Side-chain preferences of a nanobody against an Acinetobacter Sel1 repeat protein

A single helical isoleucine of the target, a Sel1 repeat family protein from Acinetobacter, lay against all three binding loops (CDRs) of the starting nanobody. All structures and outcomes here were computed, and none was confirmed by experiment.

Target sequence: MAFAINDLDTGLKAYYQKNYKVAFDSFEKSAKAGYSFSQNEYGLLFAEGLGVEQDYYKAYAWISVAAETENDQAIKNLKNFTQIFNIQEMKKAKELANQYKTLYLK

Starting nanobody: QVQLQESGGGLVQAGGSLRLSCAASGNVDSIRATGWYRQAPGKERELVASISKGGNTDYADSVKGRFTISRDNAKNTVYLQMNSLKPEDTAVYYCAAARNPLFGPGGKLEFRVTYWGQGTQVTVSS

Folding the sequences together gives this model.
Amino acid sequence: MAFAINDLDTGLKAYYQKNYKVAFDSFEKSAKAGYSFSQNEYGLLFAEGLGVEQDYYKAYAWISVAAETENDQAIKNLKNFTQIFNIQEMKKAKELANQYKTLYLK
Amino acid sequence: QVQLQESGGGLVQAGGSLRLSCAASGNVDSIRATGWYRQAPGKERELVASISKGGNTDYADSVKGRFTISRDNAKNTVYLQMNSLKPEDTAVYYCAAARNPLFGPGGKLEFRVTYWGQGTQVTVSS
Repeated sequence: MAFAINDLDTGLKAYYQKNYKVAFDSFEKSAKAGYSFSQNEYGLLFAEGLGVEQDYYKAYAWISVAAETENDQAIKNLKNFTQIFNIQEMKKAKELANQYKTLYLK
Repeated sequence: QVQLQESGGGLVQAGGSLRLSCAASGNVDSIRATGWYRQAPGKERELVASISKGGNTDYADSVKGRFTISRDNAKNTVYLQMNSLKPEDTAVYYCAAARNPLFGPGGKLEFRVTYWGQGTQVTVSS
């Protein structure tokens, strides 16, 4: 039986099986391909340090790319960062998010 | 990595007030939320009040309107102003800090306490 290459579907299966490194690699591919669901999930891996070293700034940046294309879950997730960042950290996070939008928003 | 030092506990008569302080030292920039828990004899430790790095506050129903949590960022210190104290407020009060709160299903923020203080006794006499 051959798997079709579907990086979003592979990432979800790996995530639910707690294979977070596989989930990270798969979501990275689909996030960079422009799938907003994958951009949100990839960002959450950074927020929780699953399969990758925890990084709230990268989390915010990827979730911001997903929210730009009106992914409702990403929009809700961005609001949580107002709790965990102070004003200066939020400014830094928005600067990184703007860079990511330039690179990854299609 | 982070040390939390409580102060301000003591004995007070019912109706009185106390202010608890929690001074943080070490890698304080890593703290994403700070709160106060309390534990009365024979009871489980319970969250009393919390304040997030972004300034959002939350309170247990039993203390709403009587207790106020606040933060002085210059001193890396969180305060719990406790007014109208009652004998049932008698407990050991613990400062607690969370470094990596969880984003639960649907993106909800859940605290995960990383650091505990030693505790300070508050005793409210009738």

Residues are numbered sequentially along each chain, without an antibody numbering scheme. The isoleucine was the target's Ile84, contacted by the binder's Arg32 in CDR1, Lys53 in CDR2, and Phe103 and Leu109 in CDR3. Beside it, target Gln83 met CDR2, while target Glu89 paired with Arg32 and Lys53. Each variant was compared with the working design, the best found up to that point, and its edits were discarded unless it ranked better.

1. Asn100 to Arg, in CDR3, ranked worse than the starting design. The asparagine had only grazed target Gln54 and Tyr56, and the variant could not be placed confidently on the target. Such marginal contacts did not explain the decline.

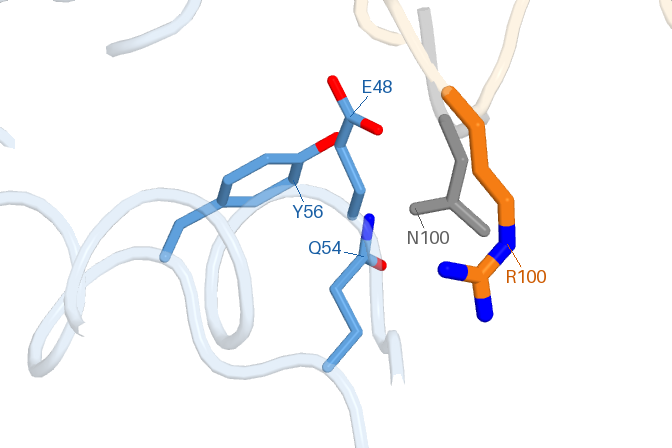
Asn100 to Arg near target Glu48, Gln54 and Tyr56, with the old side chain gray, the new one orange and target residues blue. In every panel, a dashed line is a polar contact in that particular model; the text goes by what most predictions agree on, which may be fewer bonds.

2. Phe103 to Tyr with Lys108 to Ser, both in CDR3, was predicted to destabilize the complex greatly, and no reliable pose emerged. Phe103 had rested on target Leu44, Ala47, Asn80, Phe81 and Ile84, whereas Lys108 just reached Asn80. A hydroxyl may have suited that largely nonpolar patch poorly, although this pair could not separate the two edits.

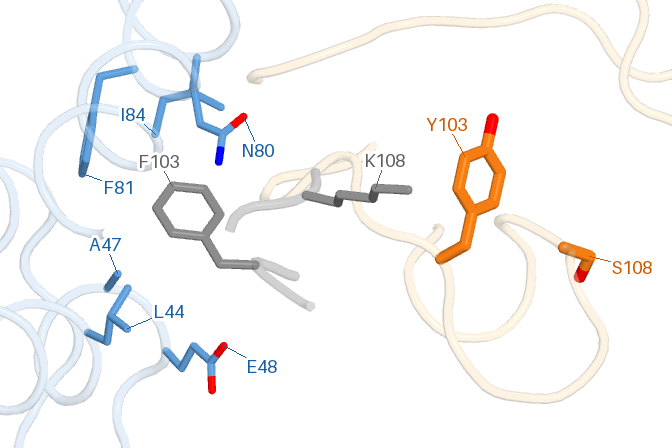
Phe103 to Tyr and Lys108 to Ser, overlaid on the earlier pose near target Leu44, Asn80, Phe81 and Ile84.

3. Arg32 to Phe in CDR1 with Gly54 to Leu in CDR2 underperformed badly in silico. Arg32 had lain against target Tyr56 and Ile84, hydrogen-bonded to the Ile84 backbone and formed a salt bridge with Glu89. Gly54 had shared a backbone hydrogen bond with target Gln83. The new pose was uncertain, but phenylalanine could supply neither polar interaction of arginine, and leucine may have crowded the close approach of the backbones.

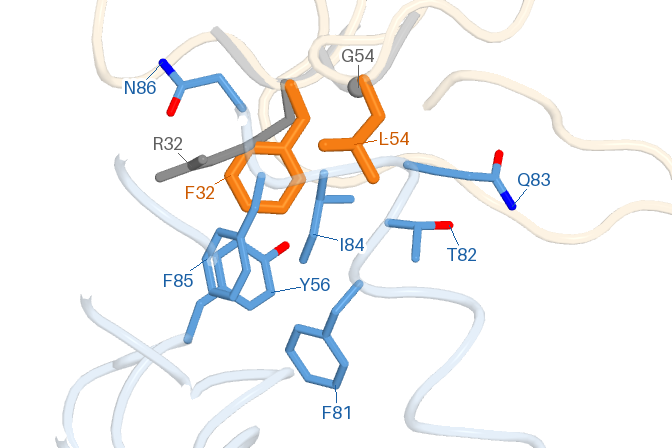
Arg32 to Phe and Gly54 to Leu, overlaid on the earlier pose near target Tyr56, Gln83 and Ile84.

4. Phe103 to Met with Lys108 to Thr ranked worse and left the binding geometry unresolved. Methionine is hydrophobic but flexible, and may have covered the patch around target Leu44 and Phe81 less well than a flat ring. A contribution from the edit at position 108 could not be excluded.

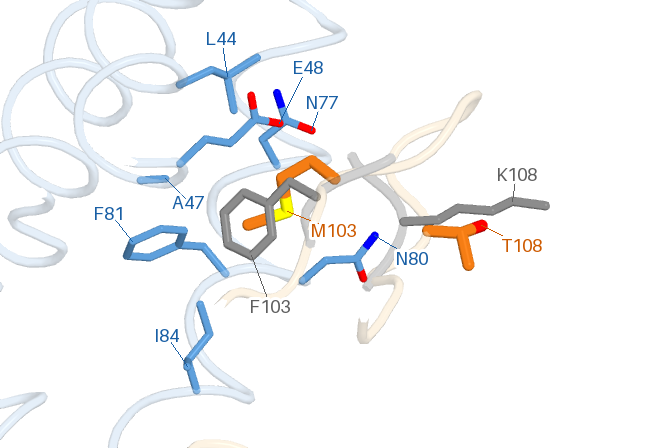
Phe103 to Met and Lys108 to Thr near target Leu44, Asn80, Phe81 and Ile84.

5. Asp29 to Ser in CDR1 with Leu109 to Val in CDR3 was predicted to destabilize the complex. Asp29 had made no consistent contact, while Leu109 had leaned on target Gln83 and Ile84. The shorter reach of valine was a plausible cause, though the edits were paired and the resulting pose was unreliable.

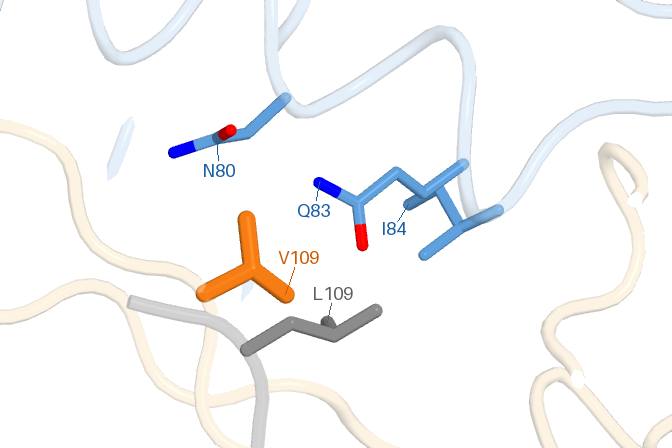
Leu109 to Val near target Asn80, Gln83 and Ile84.

6. Arg32 to Tyr with Ser52 to His, the latter in CDR2, ranked far worse, with no dependable placement. Tyrosine lacked the charge that had paired with target Glu89. Ser52 had sat against target Gln83 and hydrogen-bonded to its backbone, in a space perhaps too small for histidine. Either change could have been responsible.

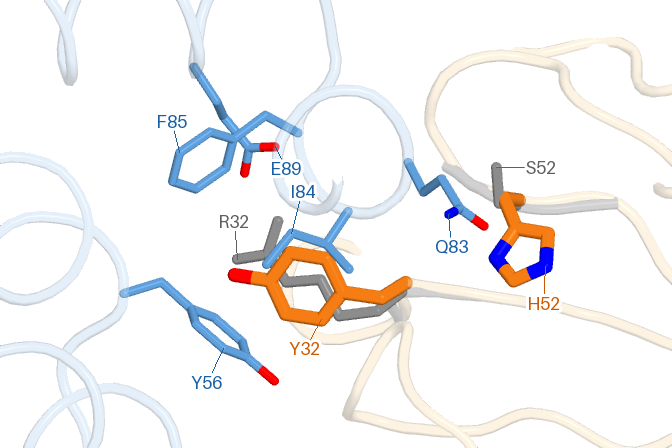
Arg32 to Tyr and Ser52 to His, overlaid on the earlier pose near target Tyr56, Gln83, Ile84 and Glu89.

7. Gly54 to Leu with Asn56 to Arg, both in CDR2, underperformed by a wide margin in silico. Both original residues had met target Gln83, the glycine through its backbone and the asparagine by packing. Two larger side chains may have held the loop away from it, but there was no trustworthy pose to confirm this.

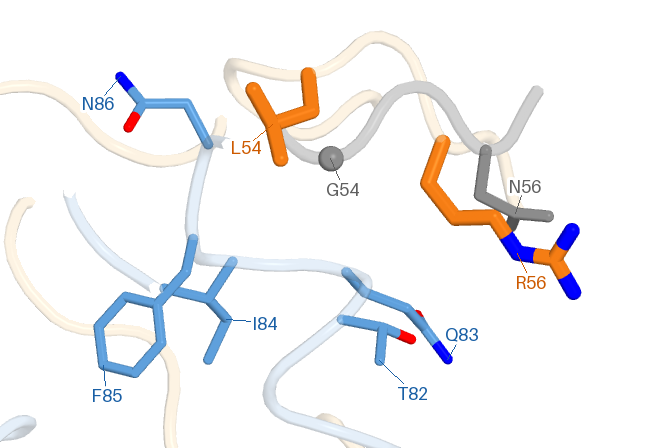
Gly54 to Leu and Asn56 to Arg near target Thr82, Gln83 and Ile84.

8. Pro101 to Val, in CDR3, was predicted to stabilize the complex. Proline had made a backbone hydrogen bond to target Tyr56. Valine kept that bond and also packed against the tyrosine, so the gain probably came from adding nonpolar contact without sacrificing a polar one. This variant became the working design.

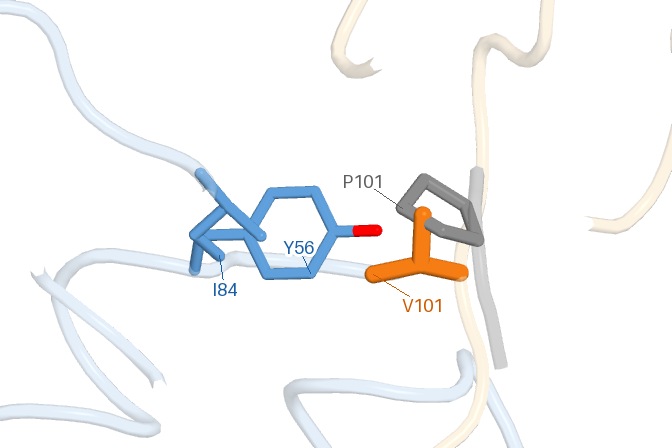
Pro101 to Val near target Tyr56 and Ile84.

9. Thr34 to Met in CDR1 with Lys53 to Gly in CDR2 ranked far worse and gave no credible pose. Thr34 had no regular partner on the target. Lys53 had shared a backbone hydrogen bond with target Gln83, lain against Asn86 and Glu89, and formed a salt bridge with Glu89. Losing its side chain was the more obvious explanation, although methionine might also have disturbed the nanobody itself.

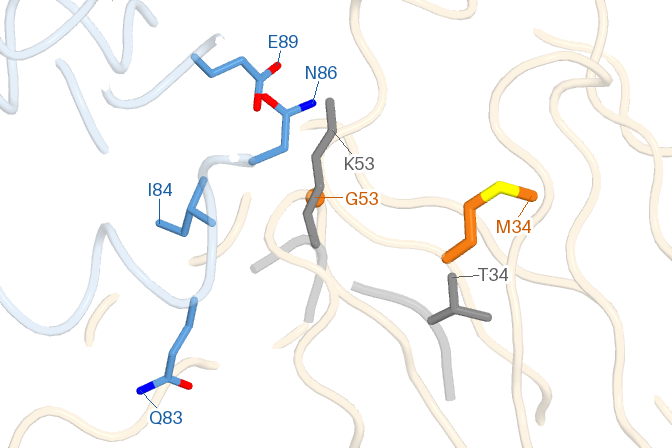
Lys53 to Gly and Thr34 to Met, with target Gln83, Ile84, Asn86 and Glu89.

10. Phe103 to Gly was predicted to destabilize the complex severely. In the working design the ring had covered target Leu44, Asn80 and Phe81; with glycine, the nanobody had no well-defined position. This lone edit suggested that the ring was a principal anchor, though glycine may also have loosened CDR3.

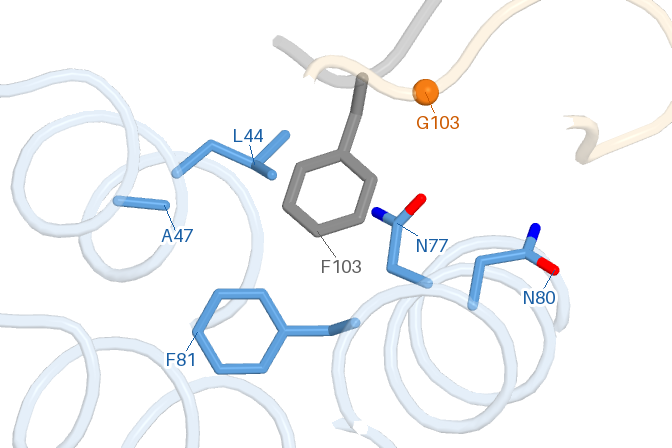
Phe103 to Gly near target Leu44, Asn80 and Phe81.

11. Phe103 to Tyr, this time alone, ranked far worse. The contacts with target Leu44, Asn80 and Phe81 gave way to an uncertain pose. One added hydroxyl was thus enough for a large decline without any edit to Lys108, perhaps because the patch offered it neither room nor a hydrogen-bond partner.

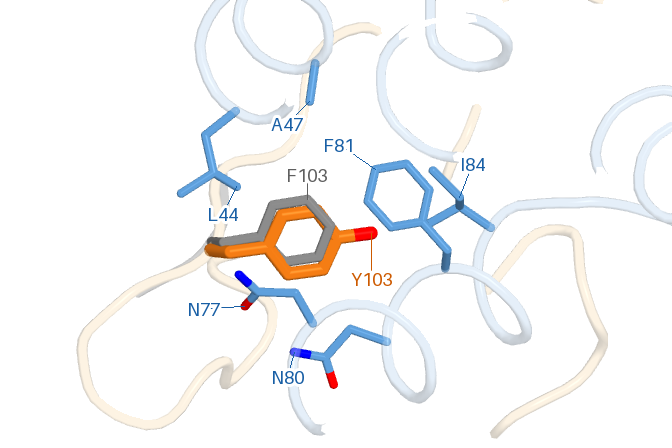
Phe103 to Tyr near target Leu44, Ala47, Asn80 and Phe81.

12. Arg99 to Leu with Phe103 to Gln, both in CDR3, underperformed heavily in silico and could not be positioned reliably. Arg99 had only skimmed target Gln54 and Tyr56. Replacing the ring on target Leu44 and Phe81 with a polar amide was the likelier cause, given the other results at position 103, but it was not isolated.

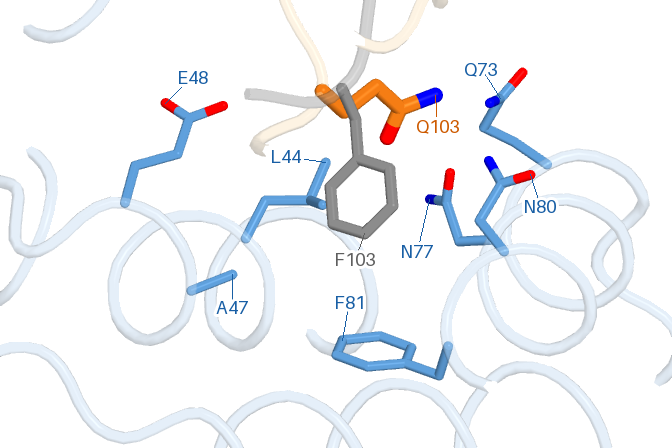
Phe103 to Gln, overlaid on the earlier pose near target Leu44, Asn80 and Phe81.

13. Gly54 to Glu with Leu109 to Glu was predicted to destabilize the complex strongly, leaving its geometry in doubt. Gly54 had bonded to the backbone of target Gln83, and Leu109 had packed against Asn80, Gln83 and Ile84. Burying a carboxylate at either position would probably be costly, and two negative charges may also have been unfavorable at a site containing target Glu48 and Glu89.

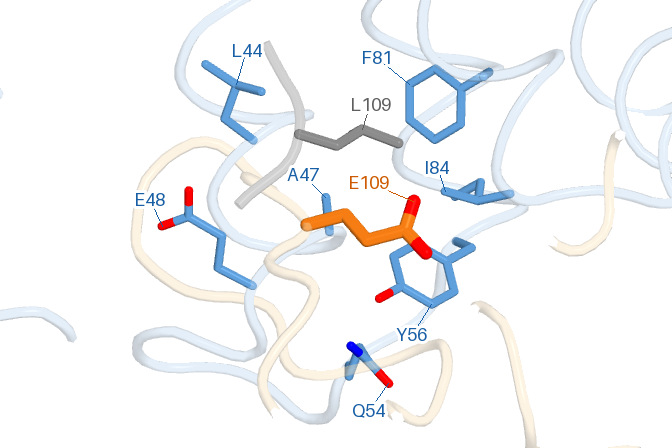
Leu109 to Glu, overlaid on the earlier pose with target Leu44, Glu48, Phe81 and Ile84.

14. Arg32 to Asn ranked far worse, again without a convincing pose. Asparagine can donate hydrogen bonds, but it is neutral and was probably too short to span target Tyr56, Ile84 and Glu89 as arginine had. Together with the paired aromatic edits, this suggested that the position needed both reach and positive charge.

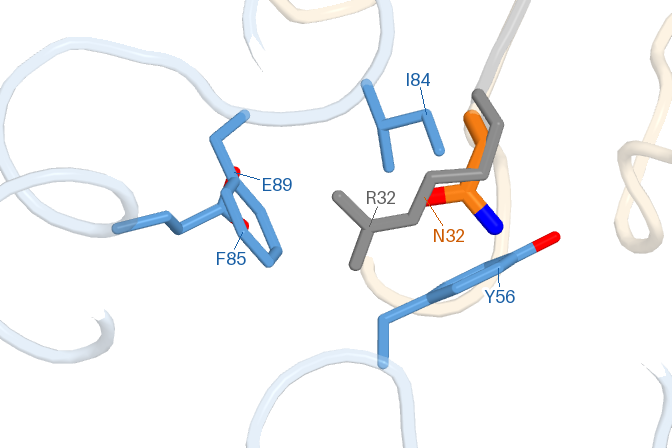
Arg32 to Asn near target Tyr56, Ile84 and Glu89.

15. Gly107 to Tyr, in CDR3, left the ranking essentially unchanged. The backbone hydrogen bond to target Asn80 persisted, while the tyrosine hydrogen-bonded to Gln73 and lay against Gln73 and Lys76. The binder's Phe103 also gained contact with target Asn77. These additions brought no net benefit, possibly because exposed polar groups interact about as well with water, and glycine was retained.

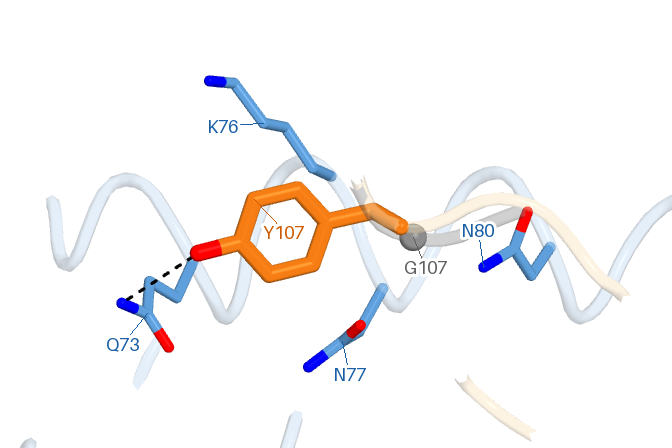
Gly107 to Tyr near target Gln73, Lys76, Asn77 and Asn80.

16. Asn56 to Ser with Asn100 to Gly outperformed the working design in silico, and both edits were carried forward. Serine preserved the packing on target Gln83. Asn100 had by then formed a hydrogen bond to target Gln54, whereas glycine only brushed Gln54 and Tyr56. Meanwhile the binder's Phe103 gained contacts with target Asn77 and Ile84. Better seating of that ring may have outweighed the lost bond, but neither edit could be credited alone.

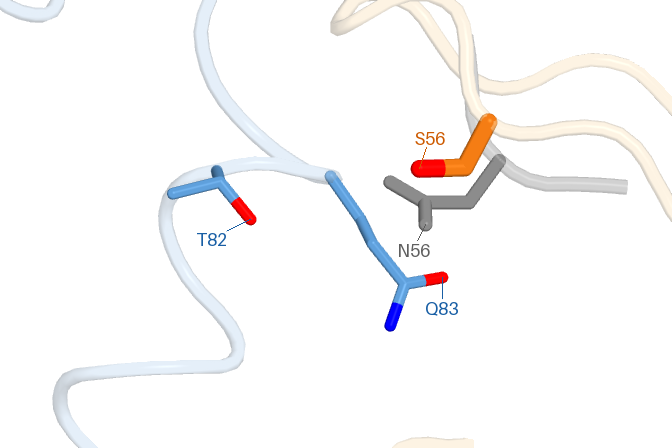
Asn56 to Ser near target Thr82 and Gln83.

17. Ser52 to Thr ranked worse. Threonine kept both the packing on target Gln83 and the hydrogen bond to its backbone, yet the binder's Phe103 lost its contacts with target Asn77 and Ile84. The extra methyl group may have shifted the nanobody enough to impair the fit of another loop.

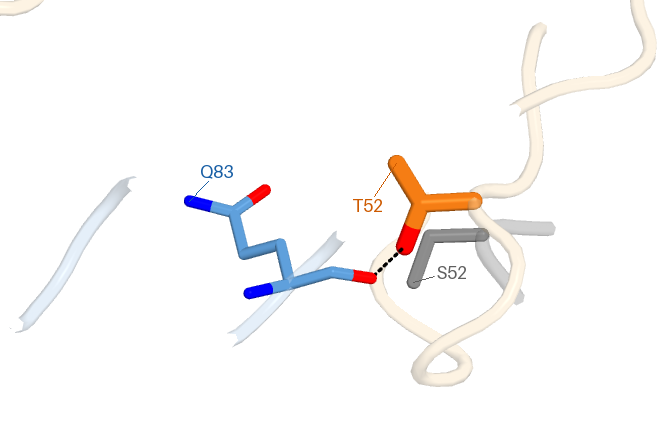
Ser52 to Thr beside target Gln83.

18. Gly100 to Arg with Val113 to Tyr, both in CDR3, was predicted to stabilize the complex, and both edits were kept. Arginine packed against target Gln54, which glycine had scarcely reached. Neither residue at position 113 made a lasting contact, so any effect there was presumably indirect. Arg100 had ranked worse in the starting background, which suggested that its value depended on the other edits or that Tyr113 supplied the gain.

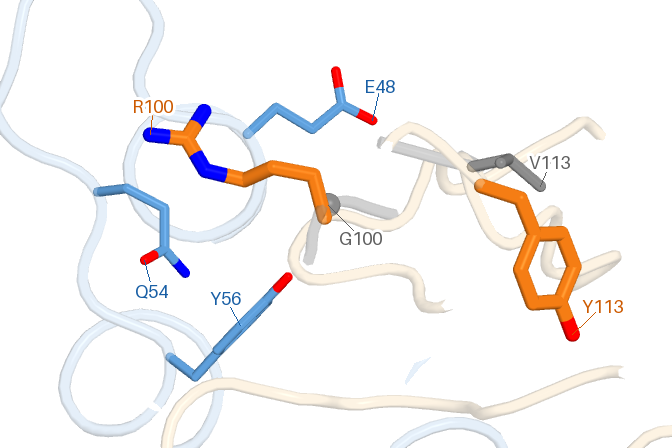
Gly100 to Arg and Val113 to Tyr, with target Glu48, Gln54 and Tyr56.

This last variant was the best overall. It ranked far better than the start and had a confidently predicted interface, carrying Ser56, Arg100, Val101 and Tyr113.

Final nanobody: QVQLQESGGGLVQAGGSLRLSCAASGNVDSIRATGWYRQAPGKERELVASISKGGSTDYADSVKGRFTISRDNAKNTVYLQMNSLKPEDTAVYYCAAARRVLFGPGGKLEFRYTYWGQGTQVTVSS

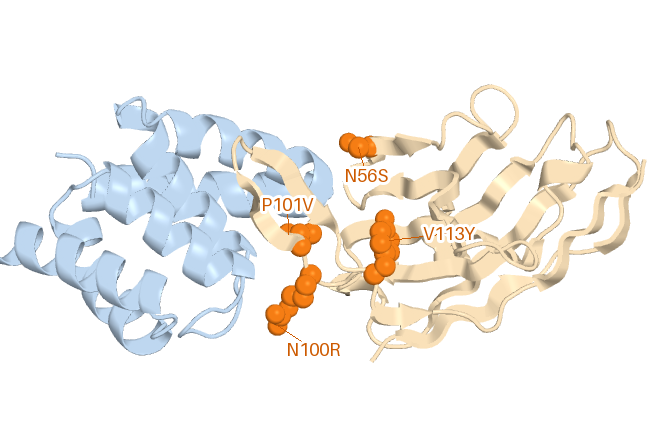
The final complex, with the target pale blue, the binder pale orange and side chains that differ from the start as orange spheres.

The predictions favored a binder anchored by Phe103 on the largely nonpolar target surface of Leu44, Ala47, Phe81 and Ile84, bordered by Asn77 and Asn80. In the final model, its backbone also hydrogen-bonded to target Glu48. Every variant that replaced this phenylalanine ranked lower, even with tyrosine. Around it, the favored side chains were aliphatic: Val101 against target Tyr56 and Ile84, and Leu109 against Asn80, Gln83 and Ile84.

The predictions also favored long, positive side chains at binder positions 32 and 53, facing target Glu89, and small residues at 52, 54 and 56, where CDR2 met Gln83. The evidence for positions 53, 54, 56 and 109 came only from paired edits. Position 107 held target Asn80 through its backbone and accepted glycine or tyrosine, while the merit of arginine at 100 remained tied to its context. The changes to avoid were removing either positive charge near target Glu89, adding bulk beside Gln83, and putting polar or charged groups in place of Phe103 or Leu109.